Biochemist: The target is the bacterial small ribosomal subunit protein bS6: MERKYEGCFLLKTELTDEENEQEISFIEGQISNNGGKIVNNEIWGKKYLAYPIKKKTEAFYYFVYFTALPDSLALITEGLRRRENILRYLFLQRKRFPDLEKKEQV

The starting nanobody, numbered sequentially like the target, is: EVQLQASGGGLVQAGGSLRLSCAASRSISKLYASGWYRQAPGKQRELVASITRFGNTNYPDSVKGRFAISRDNAENTVYLQMNSLKPEDTAVYYCNTISLSGREFWGQGTQVTVSS

Computed backbone of the complex, before any changes:
């Protein structure tokens, strides 16, 4: 019934720390306020893109791992398209969440 | 900027317990992660516990089952409960946080000394 999702968000890299945190808080709010339950997240930071997106060659990568009903995704994505600082987002259904313990030790 | 104040260290006999506190200058519910590290003389600083803002914890095998990290978002404080202390746990303990933009902030150390 509920499914496991990975949300991958690419943000502009020229954001101030405050703007970056505001976008992340908005993303998480969209999930939490619309029937999702966030179980973890992961910051990859600035990475080069394999090809340009909206004329940008790099993005700030943010991952969020959450459970939700499939029908809730439409509600969760409401408003994300209006956020100019979010270059792209993708949700993938997962069988299990990744083991983040190894990555946090770096 | 996040300012961190670590406290709660001291002298304790082997087998005893201590609780360390790390008070933060801004809301810890808005930080990516918090952690406790330790450094004994002549050794490298090592992670002893971490907790993400969603409550996921990580411990190295050397302390797993004996140490527990927790947080109190209302008090902006991260705790490390250390049980069954051993002389090898003697070290300076440091707390840190990582912001949502990936920046790391570190507190001053607090000394923990475990007598045999």
């Amino acid at each position: 019934m509920e499914r496991k999702y990975e949300g991958c968000f690419l943000l502009k890299t020229e954001l101030t720390d405050e703007e970056n945190e505001q976008e992340i808080s908005f993303i998480e709010g969209q999930i939490s306020n619309n029937g999702g339950k966030i179980v973890n997240n992961e910051i990859w930071g600035k990475k080069y893109l394999a090809y340009p997106i909206k004329k940008k060659t790099e993005a700030f990568y943010y991952f969020v791992y959450f459970t939700a009903l499939p029908d809730s995704l439409a509600l969760i994505t409401e408003g994300l398209r209006r956020r100019e600082n979010i270059l792209r987002y993708l949700f993938l259904q997962r069988k299990r969440f990744p083991d983040l313990e190894k990555k946090e030790q770096v | 900027e996040v300012q961190l104040q670590a406290s709660g260290g001291g002298l304790v006999q082997a087998g005893g317990s201590l609780r360390l506190s790390c008070a933060a200058s801004r809301s810890i519910s808005k930080l990516y992660a918090s952690g406790w590290y330790r450094q004994a003389p002549g050794k490298q600083r090592e992670l002893v516990a971490s907790i993400t803002r969603f409550g996921n914890t990580n411990y190295p095998d050397s302390v797993k089952g004996r140490f527990a990290i927790s947080r109190d978002n209302a008090e902006n404080t991260v705790y490390l409960q250390m049980n069954s202390l051993k002389p090898e746990d003697t070290a300076v303990y440091y707390c840190n946080t990582i912001s949502l933009s990936g920046r790391e902030f570190w507190g001053q150390g607090t000394q923990v000394t475990v007598s045999s």

Structural biologist: All structures and binding outcomes here are computed rather than measured.

Biochemist: What do p.Asn58Tyr, p.Leu100Phe and p.Gly102Phe do together? The nanobody's Asn58 contacts target Glu101, its Leu100 rests against Glu21 and Ile24, and its Gly102 grazes Ile43.

Structural biologist: The variant ranks lower, with no reliable binding arrangement. Three new rings may crowd the interface, but their effects cannot be separated.

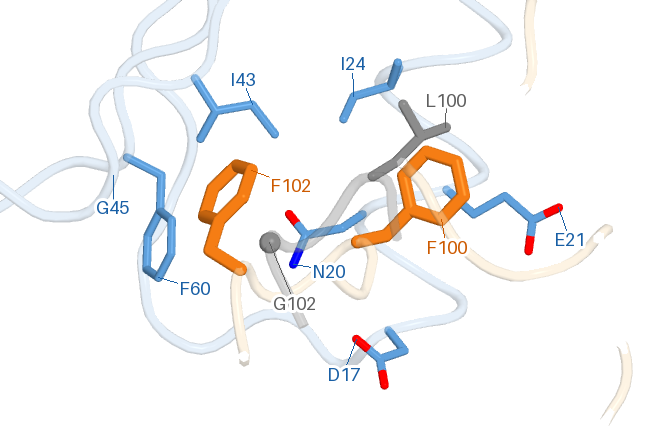
Mutations p.Leu100Phe and p.Gly102Phe near target Glu21, Ile24 and Ile43, with old side chains gray, new ones orange and target residues blue. Dashes in these pictures mark polar contacts in a single prediction; only those that persist from model to model count as bonds in the text.

Biochemist: And p.Ser101Val, in CDR3? The serine hydrogen-bonds to target Asp17.

Structural biologist: Predicted binding is weaker, and the placement becomes uncertain. Valine has no hydroxyl, so it probably leaves that carboxylate without a partner.

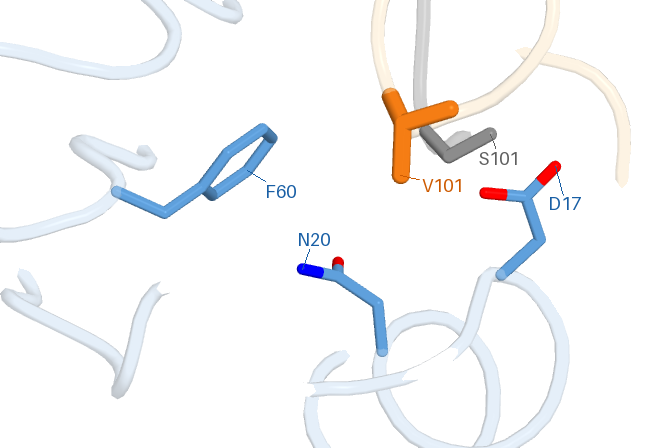
Mutation p.Ser101Val with target Asp17 and Asn20.

Biochemist: In CDR1, Tyr32 lies against the target's Asn41, Glu42 and Ile43. What about p.Tyr32Arg?

Structural biologist: It is expected to reduce affinity, and no dependable pose emerges. A flexible, charged chain may cover this strand less well than tyrosine's ring.

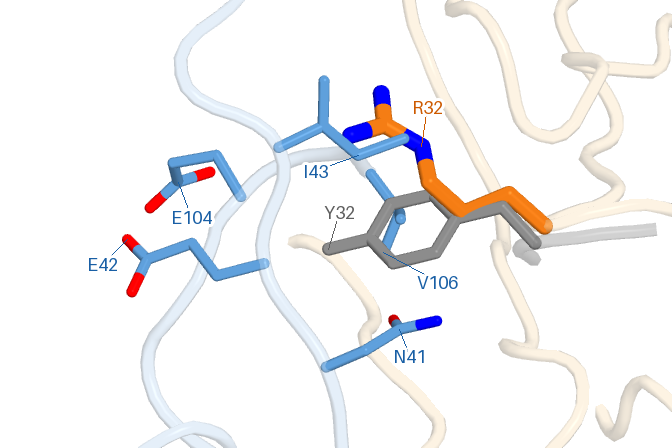
Mutation p.Tyr32Arg with target Asn41, Glu42 and Ile43.

Biochemist: Suppose p.Tyr32Lys replaces that ring, alongside p.Thr52Tyr and p.Asn56Ser. In CDR2, Thr52 brushes target Asn40, while Asn56 hydrogen-bonds to Asn40 and the Val39 backbone.

Structural biologist: This combination ranks lower and has no convincing pose. Losing Tyr32 is a plausible cause, though shortening Asn56 could also cost hydrogen bonds.

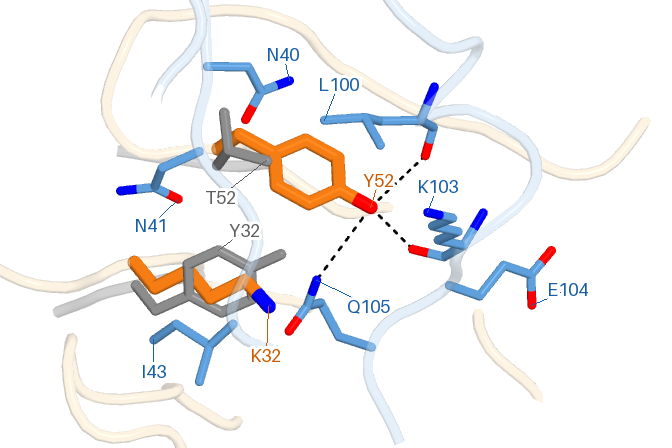
Mutations p.Tyr32Lys and p.Thr52Tyr with target Asn40, Asn41 and Ile43.

Biochemist: Arg26 in CDR1 forms a salt bridge with target Glu21. How does p.Arg26Val fare?

Structural biologist: The ranking hardly moves. Valine makes no lasting contact, which suggests the bridge contributes little. The starting nanobody remains the best design so far.

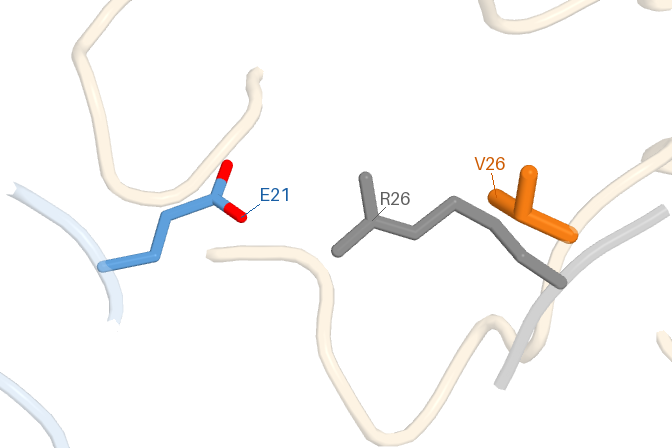
Mutation p.Arg26Val with target Glu21.

Biochemist: What about p.Gly102Leu alone, where the glycine only skims target Ile43?

Structural biologist: That is expected to enhance affinity greatly, and it becomes the best design so far. The new leucine and the nanobody's Leu100 both settle against Ile43, probably forming a small hydrophobic cluster. Ser101 also loses a hydrogen bond to target Asp17 and gains one to Asn20.

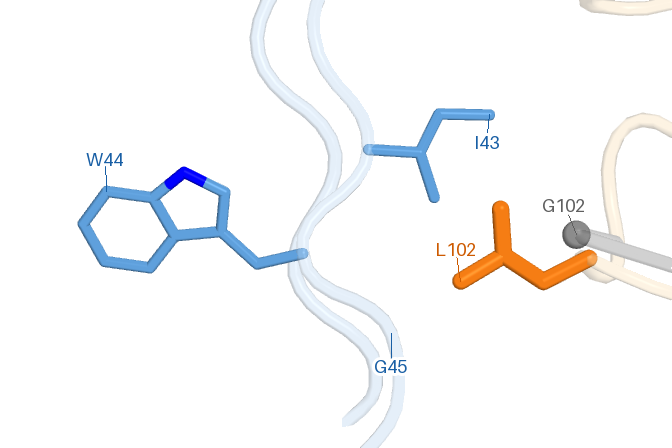
Mutation p.Gly102Leu with target Ile43, Trp44 and Gly45.

Biochemist: With Leu102 in place, take p.Tyr32Ile, p.Phe54Ser and p.Arg103Lys. Tyr32 covers its strand and hydrogen-bonds to the target's Ile43 backbone, Phe54 in CDR2 spans Ile38 through Asn41, and Arg103 in CDR3 pairs with Asp17.

Structural biologist: Predicted binding is far weaker, with no trustworthy pose. Lysine keeps the charge, but removing two rings probably sacrifices much of the contact surface.

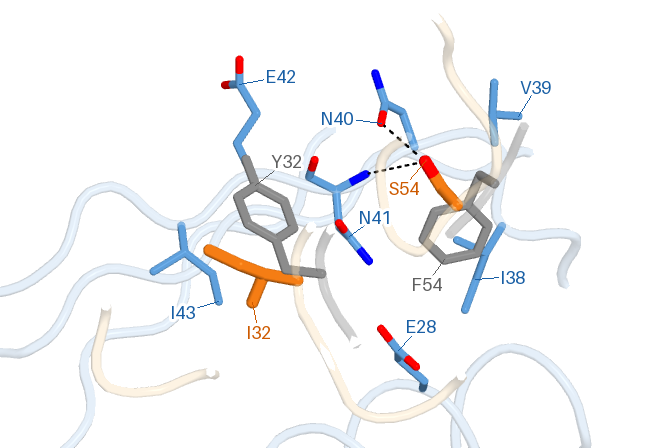
Mutations p.Phe54Ser and p.Tyr32Ile with target Ile38 through Ile43.

Biochemist: And p.Tyr32Trp, against that same stretch of target Asn41 to Ile43?

Structural biologist: It ranks much lower and cannot be placed reliably. Being aromatic is apparently not enough: tryptophan is bulkier and lacks the hydroxyl that may supply the bond to Ile43.

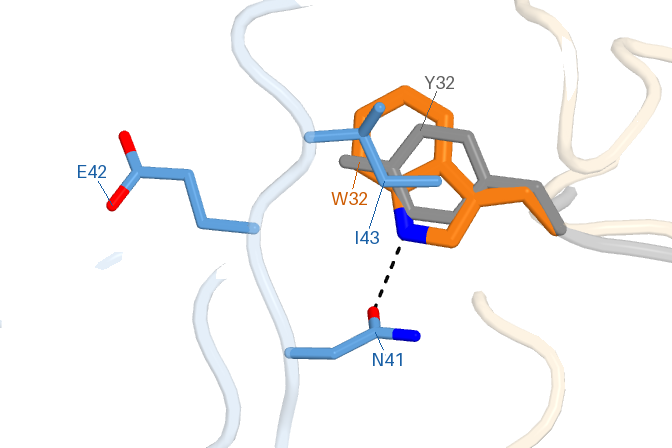
Mutation p.Tyr32Trp with target Asn41, Glu42 and Ile43.

Biochemist: This round combines p.Arg53Thr, p.Asn58Glu and p.Leu102Pro. Arg53 in CDR2 forms a salt bridge with target Glu28, Asn58 touches Glu101, and Leu102 meets Ile43.

Structural biologist: They are predicted to diminish binding sharply, leaving the pose unresolved. Losing the bridge, putting an acid near another acid and constraining CDR3 with proline could each contribute.

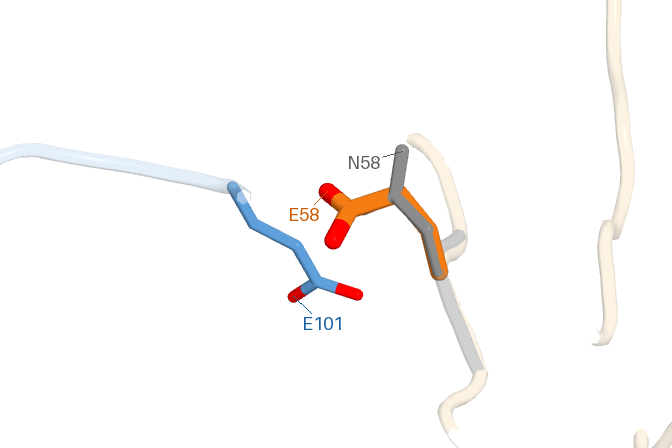
Mutation p.Asn58Glu, overlaid on the earlier design's pose, with target Glu101.

Biochemist: What does p.Asn58Lys do, given the asparagine's contact with target Glu101?

Structural biologist: Predicted binding is essentially unchanged, so Asn58 stays. Lysine touches target Glu104 instead, without a salt bridge. That target loop may be too mobile to reward the charge.

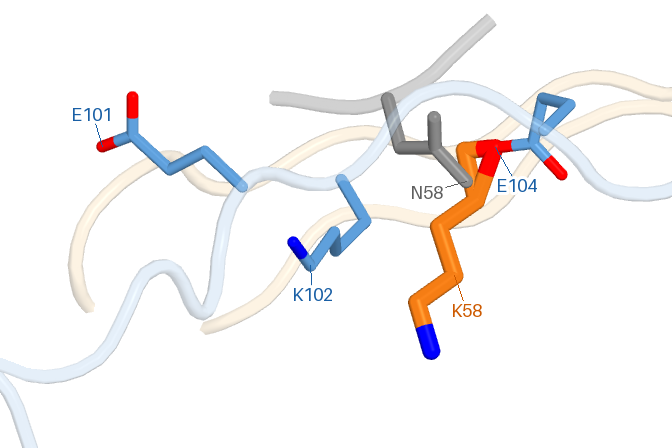
Mutation p.Asn58Lys with target Glu101, Lys102 and Glu104.

Biochemist: Consider p.Leu31Phe, p.Ser34Thr and p.Thr52Tyr. Leu31 and Ser34 in CDR1 have no consistent target contact, and Thr52 just reaches target Asn40.

Structural biologist: The trio ranks higher and joins Leu102 in the best design so far. Phe31 and Thr34 make no lasting contact either, and Tyr52 only grazes target Lys103. However, the nanobody's Arg53 and Phe54 now press against Glu28. The loops may be better supported, but the contacts do not show which mutation matters.

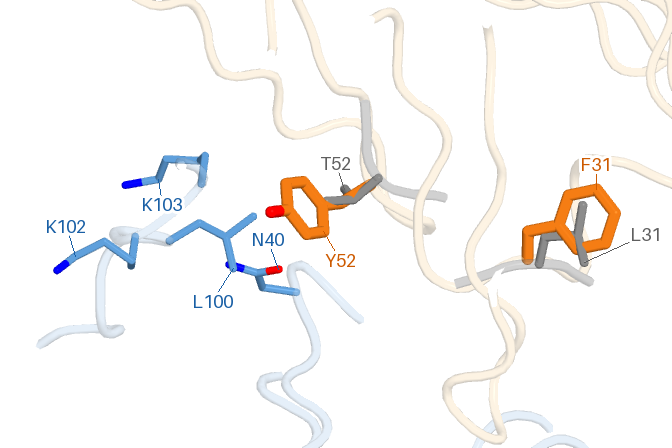
Mutations p.Thr52Tyr and p.Leu31Phe with target Asn40 and Lys103.

Biochemist: From there, what about p.Ser50Asp, p.Phe54Gly and p.Ser101Gly? Ser50 in CDR2 has no stable contact, Phe54 covers target Glu28 and Ile38 through Asn41, and Ser101 hydrogen-bonds to Asn20 and the Asp17 backbone.

Structural biologist: Affinity is expected to drop steeply, and no credible pose remains. The glycines remove two interacting side chains and may also loosen both loops.

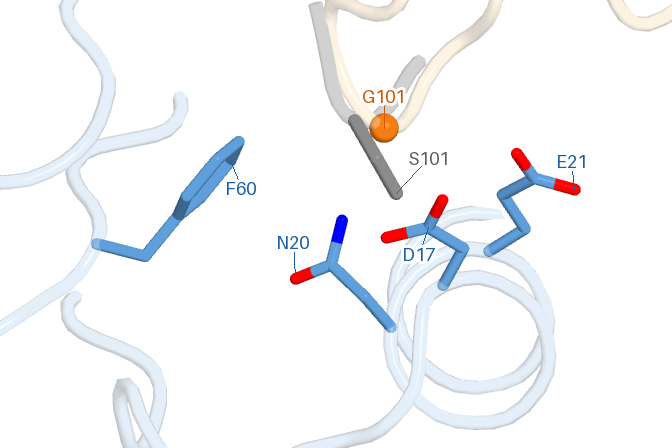
Mutation p.Ser101Gly, overlaid on the earlier design's pose, with target Asp17 and Asn20.

Biochemist: How about p.Tyr32Pro, p.Tyr52Glu and p.Phe54Leu? Tyr32 and Phe54 together cover target Ile38 through Ile43, while Tyr52 brushes Lys103.

Structural biologist: That design ranks far lower, with its placement in doubt. Proline and leucine probably cannot reproduce the broad contact of two rings, though the glutamate may contribute too.

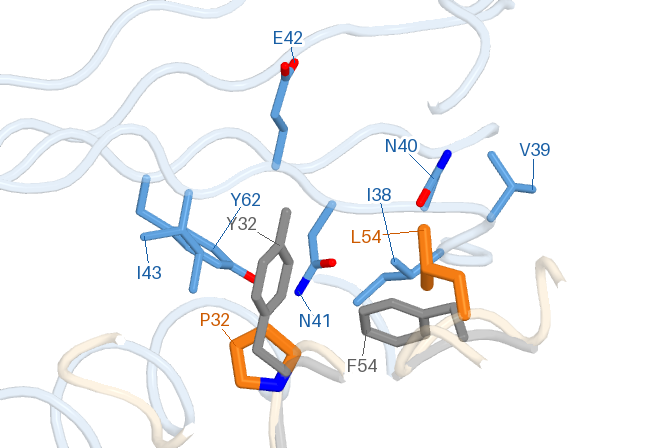
Mutations p.Phe54Leu and p.Tyr32Pro, overlaid on the earlier design's pose, with target Ile38 through Ile43.

Biochemist: Take p.Arg26Lys, p.Arg53Tyr and p.Ser99Phe. Arg26 by now has no persistent contact, Arg53 pairs with target Glu28, and Ser99 in CDR3 skims Glu21.

Structural biologist: Much weaker binding is predicted, without a settled pose. As in the other round that replaces Arg53, the lost salt bridge is a suspect, but phenylalanine could also crowd position 99.

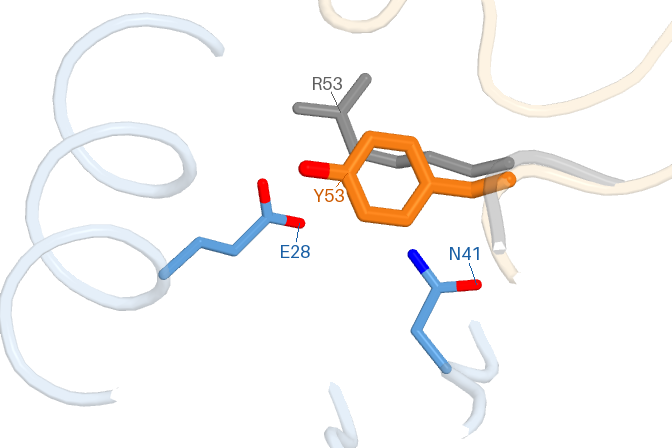
Mutation p.Arg53Tyr, overlaid on the earlier design's pose, with target Glu28 and Asn41.

Biochemist: And p.Tyr32Lys with p.Ser101His and p.Arg103His? Tyr32 contacts target Asn41 to Ile43, Ser101 bonds to Asp17 and Asn20, and Arg103 forms a salt bridge with Asp17.

Structural biologist: The set is predicted to diminish binding greatly, and the model finds no secure arrangement. Besides the loss of Tyr32, mostly neutral histidine is probably a poor substitute for arginine beside an aspartate.

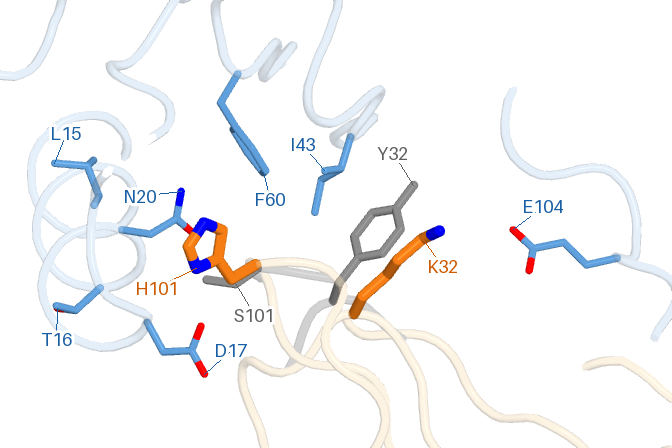
Mutations p.Ser101His and p.Tyr32Lys with target Asp17, Asn20 and Ile43.

Biochemist: What happens with p.Phe54Ile, p.Leu100Phe and p.Ser101Asn? Phe54 covers target Glu28 and Ile38 through Asn41, the nanobody's Leu100 touches Glu21, Ile24 and Ile43, and Ser101 bonds to Asp17 and Asn20.

Structural biologist: The variant ranks far lower. Phe100 keeps the same partners, and Asn101 hydrogen-bonds to target Asp17, Asn20 and the Leu15 backbone. The nanobody's Arg53 and Asn56 also gain polar contacts. But Ile54 reaches only Asn40 and Asn41, while Tyr32, Arg53 and Arg103 lose some packing. The extra polar bonds apparently cannot make up for a poorer fit.

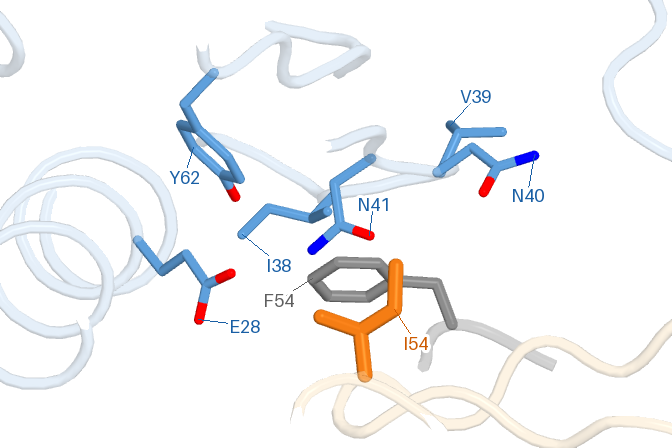
Mutation p.Phe54Ile with target Glu28 and Ile38 through Asn41.

Biochemist: Which design comes out best overall?

Structural biologist: The one carrying p.Leu31Phe, p.Ser34Thr, p.Thr52Tyr and p.Gly102Leu. It ranks far above the start and has a confidently predicted interface: EVQLQASGGGLVQAGGSLRLSCAASRSISKFYATGWYRQAPGKQRELVASIYRFGNTNYPDSVKGRFAISRDNAENTVYLQMNSLKPEDTAVYYCNTISLSLREFWGQGTQVTVSS

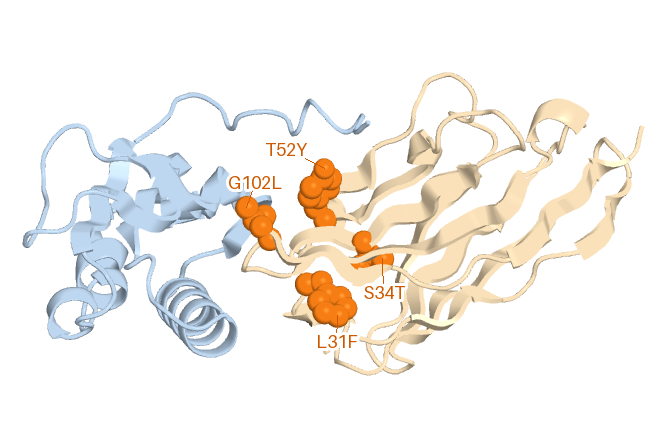
The whole final complex, with the target pale blue, the nanobody pale orange and the changed side chains as orange spheres.

Biochemist: So what does this target want from a binder?

Structural biologist: The predictions favor covering the target's strand surface from Ile38 to Ile43 with the nanobody's Tyr32 and Phe54, and meeting Ile43 with leucines at 100 and 102. Leu102 is the clearest single gain. On the target's helix, they favor arginines at nanobody positions 53 and 103 opposite Glu28 and Asp17, with a small hydrogen-bonding serine at 101 beside Asp17 and Asn20. Positive charge at nanobody positions 26 and 58 seems to matter little.

They argue against replacing Tyr32, even with tryptophan, or putting valine at 101. Shrinking Phe54, removing either paired arginine and adding rings to CDR3 also look unfavorable, although that evidence comes only from combined mutations.